YgiT-type zinc finger domain protein: a nanobody interface, mutation by mutation

The target is a bacterial YgiT-type zinc finger domain-containing protein, and the binder is a nanobody. Both are numbered sequentially along the chains shown, so the nanobody numbers don't follow an antibody scheme.

Target sequence: MKCVICKTGQTHPGTTTVTLQRANTVVVIRDVPAEICENCGEHYLSEPTAKRVYADADETARRHVEVEIQRYAA

Starting nanobody sequence: QVQLQESGGGLVQAGGSLRLSCAVSGSEEFDDDNDWYRQAPGKQRELVASLDSDGGTDYADSVKGRFTITRDNAKNTVYLQMNSLKPEDTAVYYCHAAFIYDFGDHLIVHYWGQGTQVTVSS

Predicted starting complex, target first:
Amino acid sequence: MKCVICKTGQTHPGTTTVTLQRANTVVVIRDVPAEICENCGEHYLSEPTAKRVYADADETARRHVEVEIQRYAA
Amino acid sequence: QVQLQESGGGLVQAGGSLRLSCAVSGSEEFDDDNDWYRQAPGKQRELVASLDSDGGTDYADSVKGRFTITRDNAKNTVYLQMNSLKPEDTAVYYCHAAFIYDFGDHLIVHYWGQGTQVTVSS
């Protein structure tokens, strides 16, 4: 698809790292499926992927962890 | 929850007109970019028209002067006006949108509609 940020590049399927903050918790989720712009590197998540990412981050925050690094589970 | 629903497709004679609609529901008022894509049988999905947040438009060369993308912010609906339709415009037309889902995390989520069939008979 056409990148909406740079308006020049095409996006392609790939994986990316997403960092989320919830109160005093930082969650880093690796290997997240996304469309990635070849020109500027912006990443775009599908809604099911985004929902999973947020659910994982919210669960981590409930455990009162300050920092956690996870791998995305499909 | 964001959903895109296309409507307005159908069968039309060559030289005719159709207006496709894409209703966006479940979004906040912060709207970025909306696009129309199409896919003919056995072909890759191709960009037809794009509308950015500043009102800038872009069109595939094959549809320039015939197709117009517009947006009604009050209805959260994007339109594709298709005039002077040709048999080669026959395809499934898809609405696509991207939104900033969480401002604090700078997460961009994108959505596809289910598609609406446009068939142009000669």

The structures and the outcomes below are all computed, with each change in binding judged by a model's score for the interface and nothing measured at the bench.

The first variant carries D52Y + D58Y in CDR2 and I108P in CDR3. It underperforms the parent in silico, so the starting design stays. In the parent, Asp52 pairs with the target's Lys7 and Asp58 with its Lys2, while Ile108 lies against Ile5, Glu42 and Tyr44 and shares a backbone hydrogen bond with Leu45. The variant gets no reliable modelled placement, so its new contacts can't be read. One likely factor is charge: tyrosine can't replace the two negative charges facing those lysines.

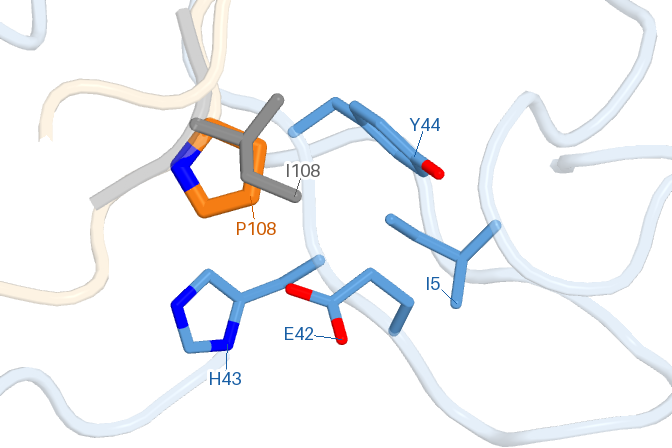
I108P in close-up, with the old side chain gray, the new one orange, and target residues Ile5, Glu42, His43 and Tyr44 blue. Here and below, any dashes link polar atoms that lie close in one sampled model; the discussion ignores those that don't recur across predictions.

Next comes D52Y + L107V + V109F, again on the starting design. By the score this variant is inferior, and the parent is kept. Asp52 is the partner of target Lys7. In CDR3, Leu107 touches Val18, Leu45 and Tyr54 of the target, and Val109 sits on Glu47 and Ala50. The model is again unsure where the variant docks. Losing the negative charge opposite Lys7 may contribute, but the two CDR3 mutations can't be separated from it.

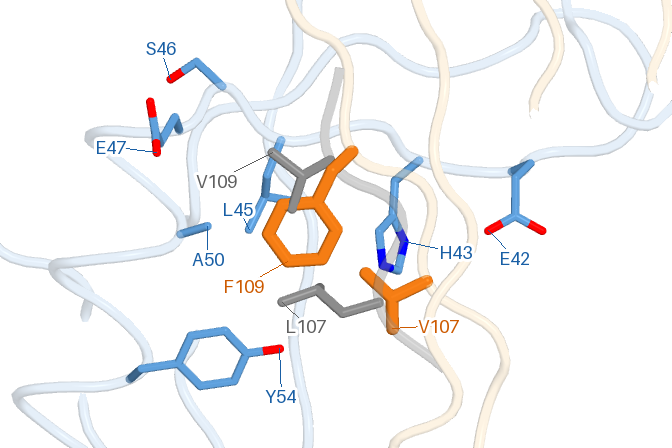
L107V and V109F, with the variant laid onto the earlier design's pose, near target residues Glu42, His43, Leu45, Ser46, Glu47, Ala50 and Tyr54.

The third variant combines D33E in CDR1, D52Q in CDR2 and I108D in CDR3. The modelled interface deteriorates, and the starting design remains the parent. Asp33 and Asp52 both form salt bridges with the target's Lys7, and Asp33 also touches Val4. Ile108 sits beside Glu42. No trustworthy pose comes back for the variant. Asp108 would bring a negative charge close to the target's own negative Glu42, which plausibly hurts, although D52Q also gives up a charge facing Lys7.

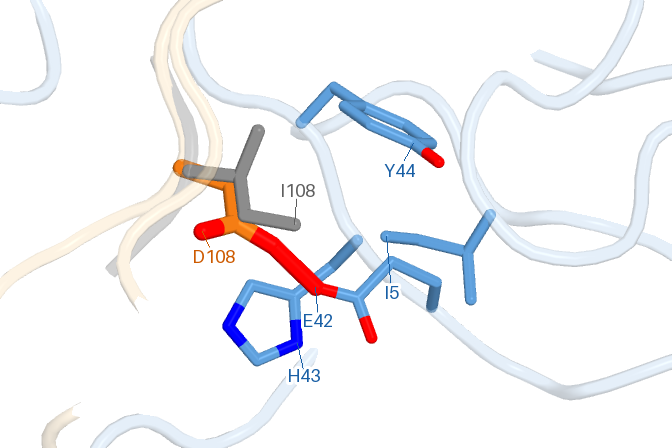
I108D in close-up, with target residues Ile5, Glu42, His43 and Tyr44.

Y101S + F103R + H110Y all fall in CDR3. This variant outperforms the starting design in silico and becomes the new parent. Tyr101 leans on the target's Tyr54, and Ser101 hydrogen-bonds to it instead. Phe103 has no steady partner, whereas Arg103 touches Tyr54 and forms a salt bridge with Asp58 of the target, despite sitting near the like-charged Arg22. Tyr110 keeps His110's contacts with Met1, Glu35, Tyr44 and Leu45, including the backbone bond to Leu45, and adds Ser46. The new opposite-charge pair may help, but the three mutations arrive together and none can be credited alone.

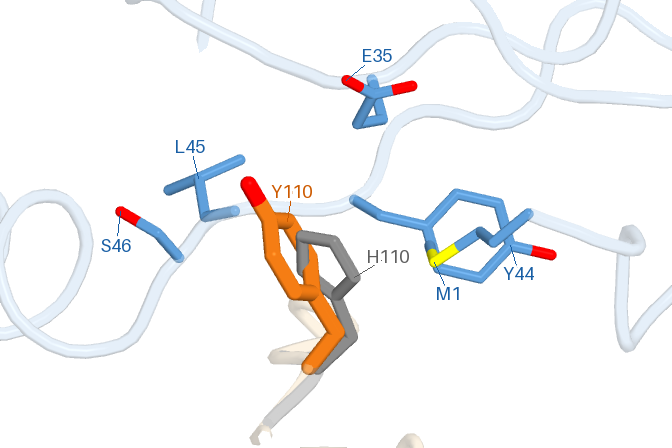
H110Y in close-up, with target residues Met1, Glu35, Tyr44, Leu45 and Ser46.

On that parent, the next variant has A98V + G104D + I108R, also in CDR3. It is superior by the score, so all three mutations are carried forward. Val98 keeps Ala98's contacts with the target's Val4 and Tyr44. Gly104 touches nothing steadily, while Asp104 reaches Leu20 and forms a salt bridge with Arg22. Arg108 retains Ile5, Tyr44 and the backbone bond to Leu45, and turns Ile108's plain contact with Glu42 into a salt bridge. Two new opposite-charge pairs are a reasonable explanation for the predicted gain, though their shares are unknown.

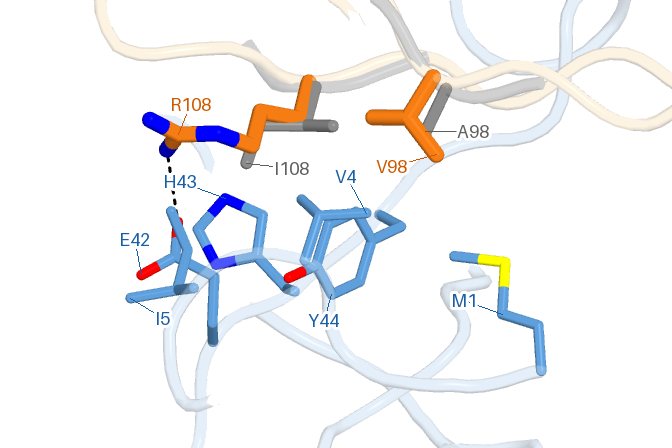
I108R and A98V in close-up, with target residues Met1, Val4, Ile5, Glu42, His43 and Tyr44.

Now D58N in CDR2 joins Y110F + Y111P in CDR3. The predicted loss is large, and the parent stands. Asp58 pairs with the target's Lys2, Tyr110 covers Met1, Glu35, Tyr44, Leu45 and Ser46, and Tyr111 rests on Glu47. The model can't place this variant with confidence, so the fate of each contact is unknown. Proline restricts the backbone, which may disturb the loop beside Tyr110's backbone bond to Leu45, but no single mutation is isolated here.

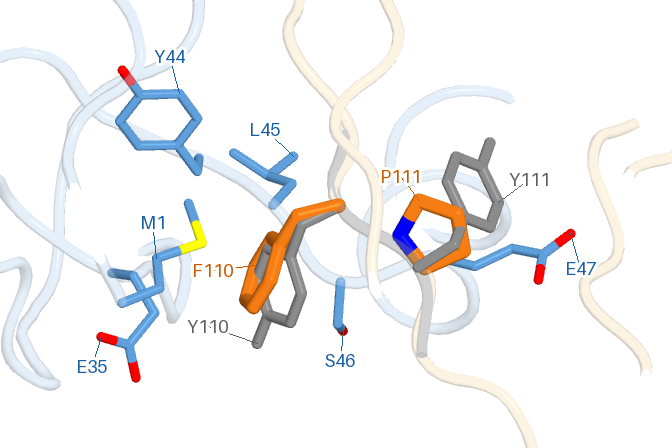
Y110F and Y111P in close-up, with target residues Met1, Glu35, Tyr44, Leu45, Ser46 and Glu47.

L107M + R108V is a pair of neighbors in CDR3. The variant underperforms, and neither mutation is kept. Met107 touches the same target residues as Leu107: Val18, Leu45 and Tyr54. Val108 still meets Glu42 and Tyr44 and keeps the backbone bond to Leu45, but it loses Ile5 and the salt bridge with Glu42. The likelier weak point is therefore position 108, where an uncharged valine can't pair with the target's glutamate.

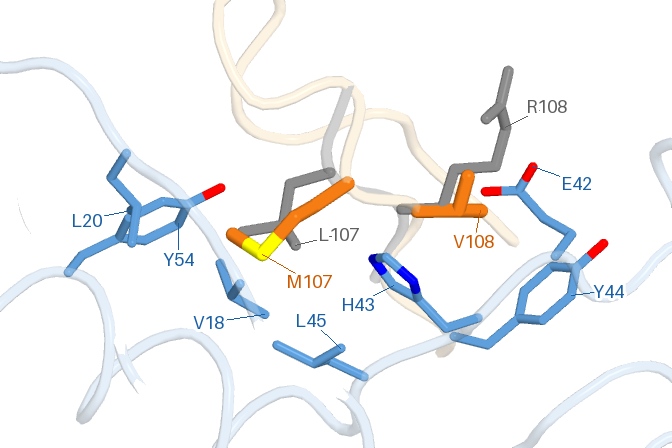
R108V and L107M in close-up, with target residues Val18, Leu20, Glu42, His43, Tyr44, Leu45 and Tyr54.

Three CDR3 mutations follow: V98T + Y110E + Y111F. By the score the result is inferior, leaving the parent unchanged. Thr98 keeps the target's Tyr44 but loses Val4. Glu110 holds on to Met1 and the backbone bond to Leu45, while the side-chain contacts with Glu35, Tyr44, Leu45 and Ser46 disappear. Phe111 still rests on Glu47, as Tyr111 does. A negative side chain at 110 is probably a poor neighbor for the target's Glu35, and it also gives up the aromatic ring.

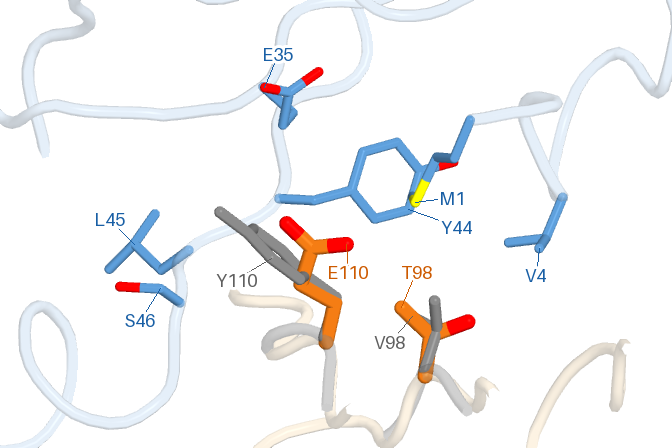
Y110E and V98T in close-up, with target residues Met1, Val4, Glu35, Tyr44, Leu45 and Ser46.

S50W in CDR2 is combined with L107Q + Y110M in CDR3. The score barely moves, so this variant doesn't replace the parent. Ser50 hydrogen-bonds to the target's Lys2, while Trp50 spreads over Lys2, Val4 and Lys7. Gln107 keeps Val18, drops Leu45 and Tyr54, and gains a hydrogen bond to His43. Met110 preserves every contact of Tyr110. Elsewhere, Asp104 now touches Tyr54, but Ser101 loses its bond to Tyr54 and Arg103 its salt bridge with Asp58. Gains and losses may simply offset each other.

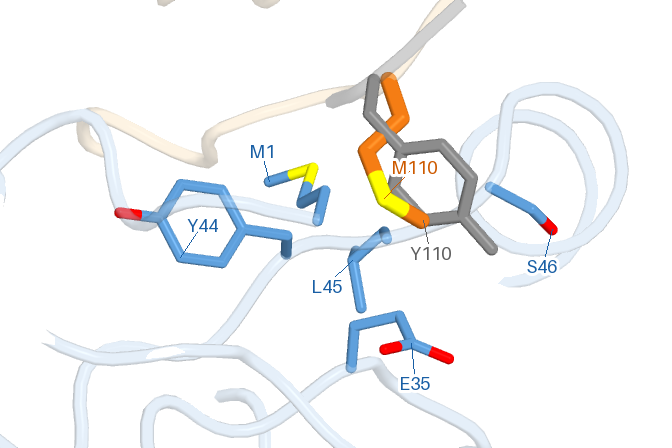
Y110M in close-up, with target residues Met1, Glu35, Tyr44, Leu45 and Ser46.

R103I + L107F, both in CDR3, make up the next variant. Its modelled interface deteriorates, and the parent is retained. Arg103 touches the target's Arg22 and forms a salt bridge with Asp58, whereas Ile103 has no steady contact. Phe107 keeps Val18, Leu45 and Tyr54 and adds Leu20. Ser101 also loses its hydrogen bond to Tyr54. The extra contact from the larger ring evidently doesn't make up the difference, perhaps because isoleucine can't form the charged pair and finds nothing in its place.

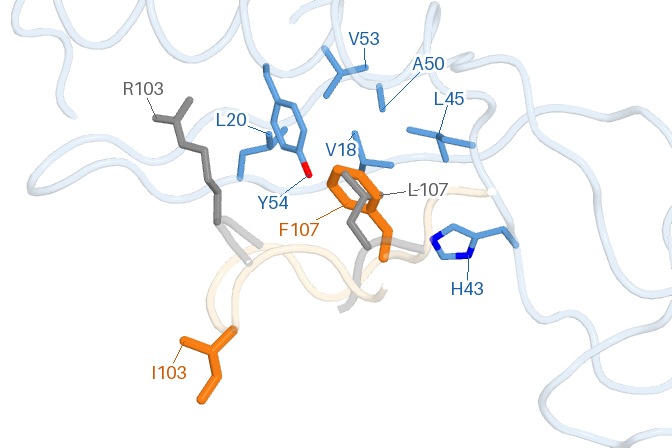
L107F and R103I in close-up, with target residues Val18, Leu20, His43, Leu45, Ala50, Val53 and Tyr54.

V98I + L107M + Y110D is another all-CDR3 set. It falls far below the parent in silico, and nothing is carried forward. Ile98 keeps the target's Val4 and Tyr44, and Met107 keeps Val18, Leu45 and Tyr54. The visible change is at 110, where Asp110 retains only Met1 and the backbone bond to Leu45. A short, negative side chain near Glu35 is a plausible cause, since the other two positions look intact, though they aren't tested separately.

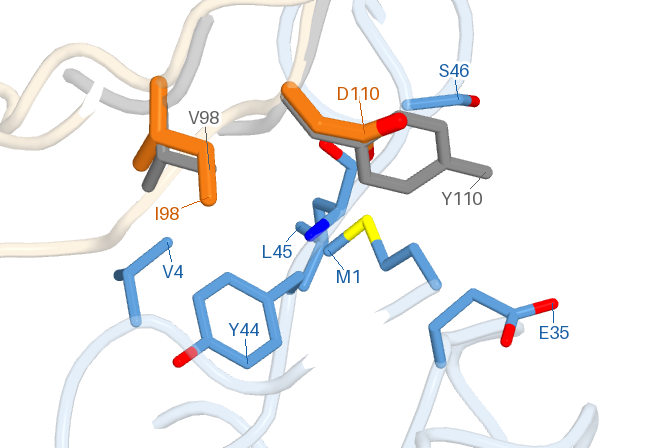
Y110D and V98I in close-up, with target residues Met1, Val4, Glu35, Tyr44, Leu45 and Ser46.

In S101G + L107H + R108N, three more CDR3 residues change. The predicted outcome is essentially level, so the parent holds its place. Gly101 loses the hydrogen bond to the target's Tyr54. His107 touches Val18 and Leu20 and hydrogen-bonds to His43 and the backbone of Thr19, while its own backbone bonds to Tyr54. Asn108 gives up Arg108's salt bridge but still hydrogen-bonds to Glu42, and also to the backbone of His43. Arg103 switches its salt bridge from Asp58 to Glu42. New polar contacts may balance the lost ones.

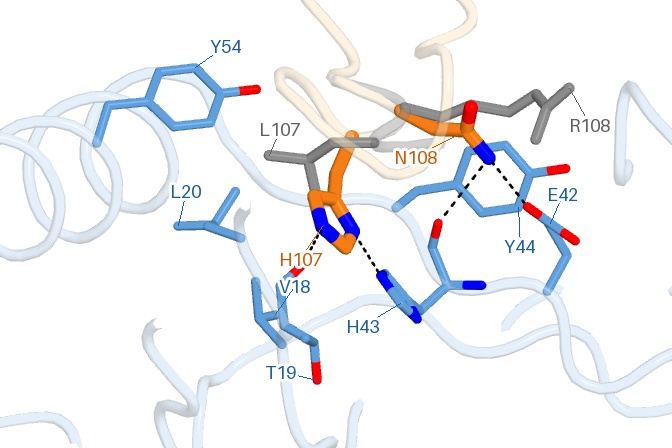
R108N and L107H in close-up, with target residues Val18, Thr19, Leu20, Glu42, His43, Tyr44 and Tyr54.

This variant pairs D52T in CDR2 with R108A + V109I in CDR3. It is inferior by the score, and the parent remains. Asp52 forms a salt bridge with the target's Lys7, where Thr52 makes only marginal contact. Ala108 keeps Tyr44 and the backbone bond to Leu45 but loses Ile5 and the salt bridge with Glu42. Ile109 sits on Glu47 and Ala50 just as Val109 does. Losing two charged pairs at once fits the predicted loss, without showing which matters more.

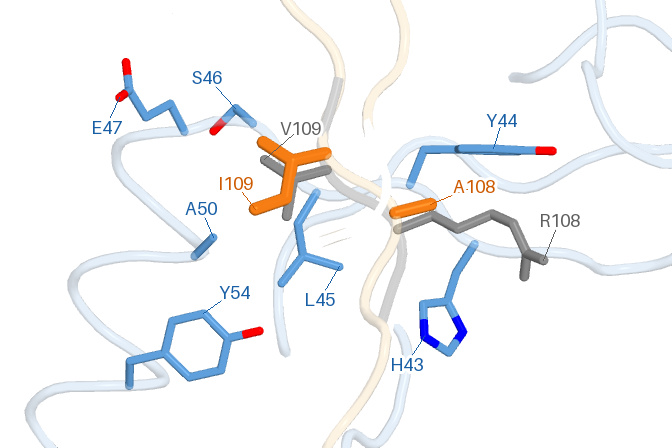
R108A and V109I in close-up, with target residues His43, Tyr44, Leu45, Ser46, Glu47, Ala50 and Tyr54.

H96M + R103Y leaves the rest of CDR3 alone. There is no meaningful predicted change, so the parent carries on. Met96 rests on the target's Met1, as His96 does. Tyr103 still lies against Arg22 but can't form Arg103's salt bridge with Asp58. It also removes the like charge near Arg22, which may be why losing that salt bridge costs so little here.

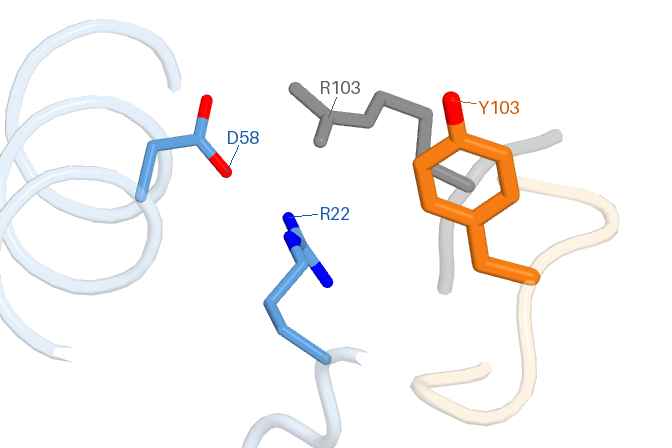
R103Y in close-up, with target residues Arg22 and Asp58.

D58N in CDR2 appears again, now with L107R + Y110L in CDR3. The variant underperforms, and the parent is unchanged. Asn58 has no steady contact where Asp58 pairs with the target's Lys2. Arg107 only grazes Tyr54, losing Val18 and Leu45. Leu110 keeps Met1, Glu35 and Tyr44, with backbone bonds to Leu45 and Glu47, but loses side-chain contact with Leu45 and Ser46. Tyr37 and His96 also let go of Met1, and Tyr37 loses its bond to the backbone of Lys2. Placing a charged arginine where leucine met mostly nonpolar neighbors may be part of the problem.

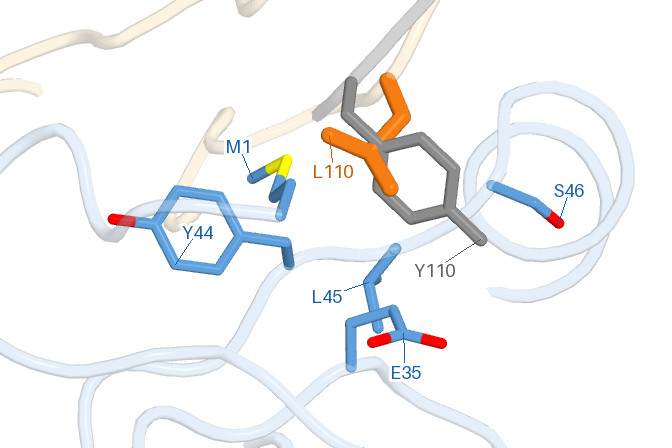
Y110L in close-up, with target residues Met1, Glu35, Tyr44, Leu45 and Ser46.

D32A in CDR1 is joined by L107I + V109I in CDR3. This one outperforms the parent and takes over from it, all three mutations included. Residue 32 has no steady target contact before or after. Ile107 trades Val18, Leu45 and Tyr54 for Leu20, and Ile109 keeps Glu47 and Ala50. Asp104 gains contact with Tyr54, including a hydrogen bond. That added polar contact may help, but the combination doesn't reveal which mutation drives the predicted gain.

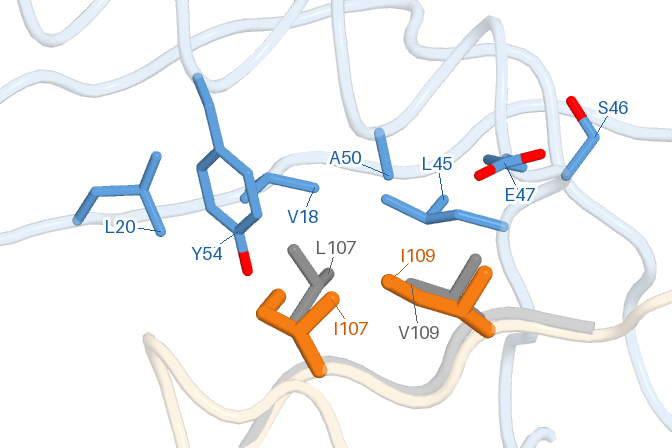
V109I and L107I in close-up, with target residues Val18, Leu20, Leu45, Ser46, Glu47, Ala50 and Tyr54.

On the updated parent, V98A + I109L trims one CDR3 side chain and reshapes another. The score drops sharply, and both mutations are left behind. Val98 touches the target's Met1, Val4 and Tyr44, while Ala98 reaches only Val4. Leu109 abandons Glu47 and Ala50 for Leu45. Ile107 gains Val18, which doesn't rescue the variant. The smaller alanine probably covers too little nonpolar surface, though the shifted contacts at 109 could matter as much.

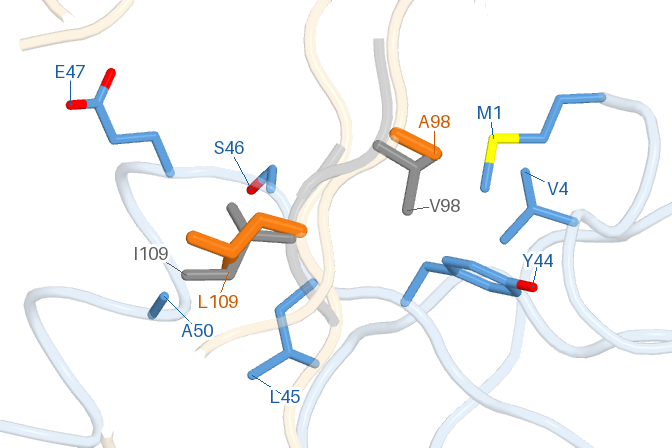
I109L and V98A in close-up, with target residues Met1, Val4, Tyr44, Leu45, Ser46, Glu47 and Ala50.

The next set is D58N in CDR2 with D104G + H106R in CDR3. The modelled interface is worse, so the parent stays in place. Asn58 has just a faint contact with the target's Lys2 instead of a salt bridge. Gly104 loses everything Asp104 provides: Leu20, Tyr54 and the salt bridge with Arg22. Arg106 loses His106's hydrogen bond to the backbone of Thr19. Asp105 picks up Leu20 and the backbone of Gln21, and Ile107 gains Val18, but these seem not to compensate for two missing charged pairs.

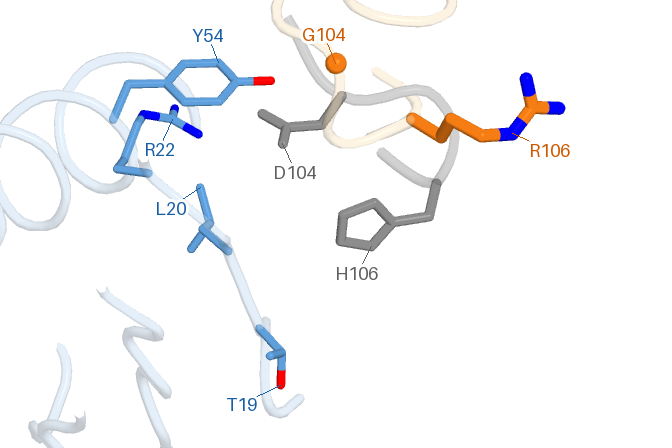
D104G and H106R in close-up, with target residues Thr19, Leu20, Arg22 and Tyr54.

F30S in CDR1 and D54G in CDR2 form a double variant. It is superior by the score, and both mutations are kept. Neither position has a steady target contact, before or after. The contacts therefore don't explain the predicted gain, and the pair doesn't show which mutation matters.

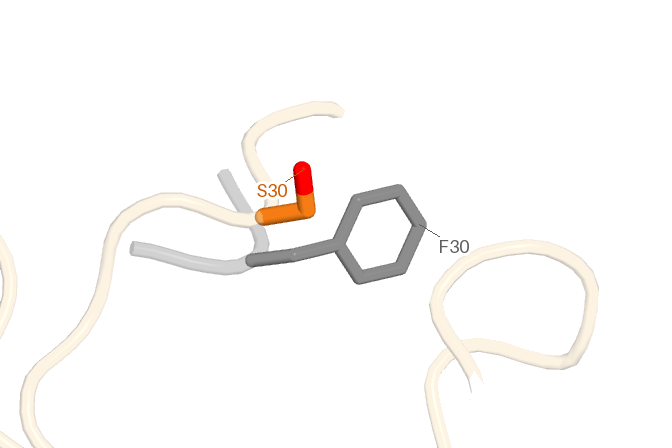
F30S in close-up, where no target residue is close enough to be drawn.

That last variant is the overall best, and its predicted interface is far better than the starting design's. It combines F30S + D32A + D54G + A98V + Y101S + F103R + G104D + L107I + I108R + V109I + H110Y.

Final nanobody sequence: QVQLQESGGGLVQAGGSLRLSCAVSGSEESDADNDWYRQAPGKQRELVASLDSGGGTDYADSVKGRFTITRDNAKNTVYLQMNSLKPEDTAVYYCHAVFISDRDDHIRIYYWGQGTQVTVSS

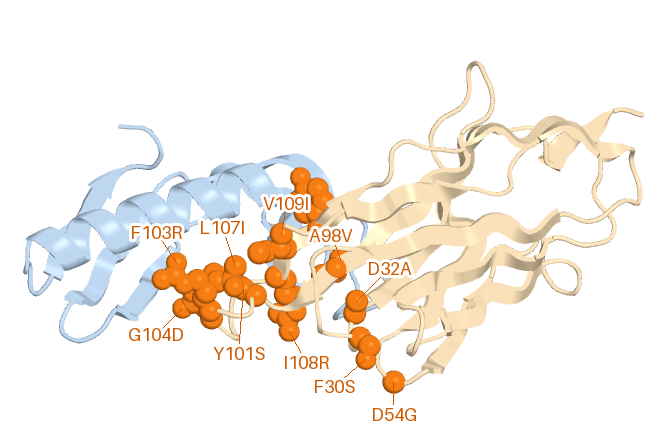
The whole final complex, with the target pale blue, the binder pale orange, and the side chains that differ from the start shown as orange spheres.

So what does this target want from a binder? The predictions favor a CDR3-led interface that matches charges around a nonpolar patch. At 108, they favor arginine facing the target's Glu42. Asparagine holds level in its combination, while proline, aspartate, valine and alanine all appear in losing variants. At 110, a large side chain covering Met1, Tyr44 and Leu45 looks best: tyrosine is in the winning line and methionine holds level, while the variants with glutamate or aspartate lose. Phenylalanine and leucine also lose there, but alongside other disruptive mutations.

At 98, valine is favored over the threonine, isoleucine and alanine tried, although isoleucine keeps its contacts and came with Y110D. At 109, valine or isoleucine suits Glu47 and Ala50, and the variants with phenylalanine or leucine do worse. Position 107 is more forgiving: isoleucine sits in the best design, and glutamine and histidine hold level in their combinations. Aspartate at 104 is worth keeping opposite Arg22. At 103, arginine does well and tyrosine is tolerated, but isoleucine loses its footing.

In CDR2, keeping Asp52 opposite Lys7 is the safer choice, since every variant that replaces it scores worse. The same is true of Asp58 near Lys2, with more doubt, because that salt bridge isn't among the final design's predicted contacts. These replacements always came with other mutations, so they are cautions rather than isolated effects. The main things to avoid are negative charge beside Glu35 or Glu42, and the loss of negative charge facing the lysines. Finally, the gain with F30S + D54G is a reminder that positions away from the interface can shift the prediction for reasons the contacts don't show.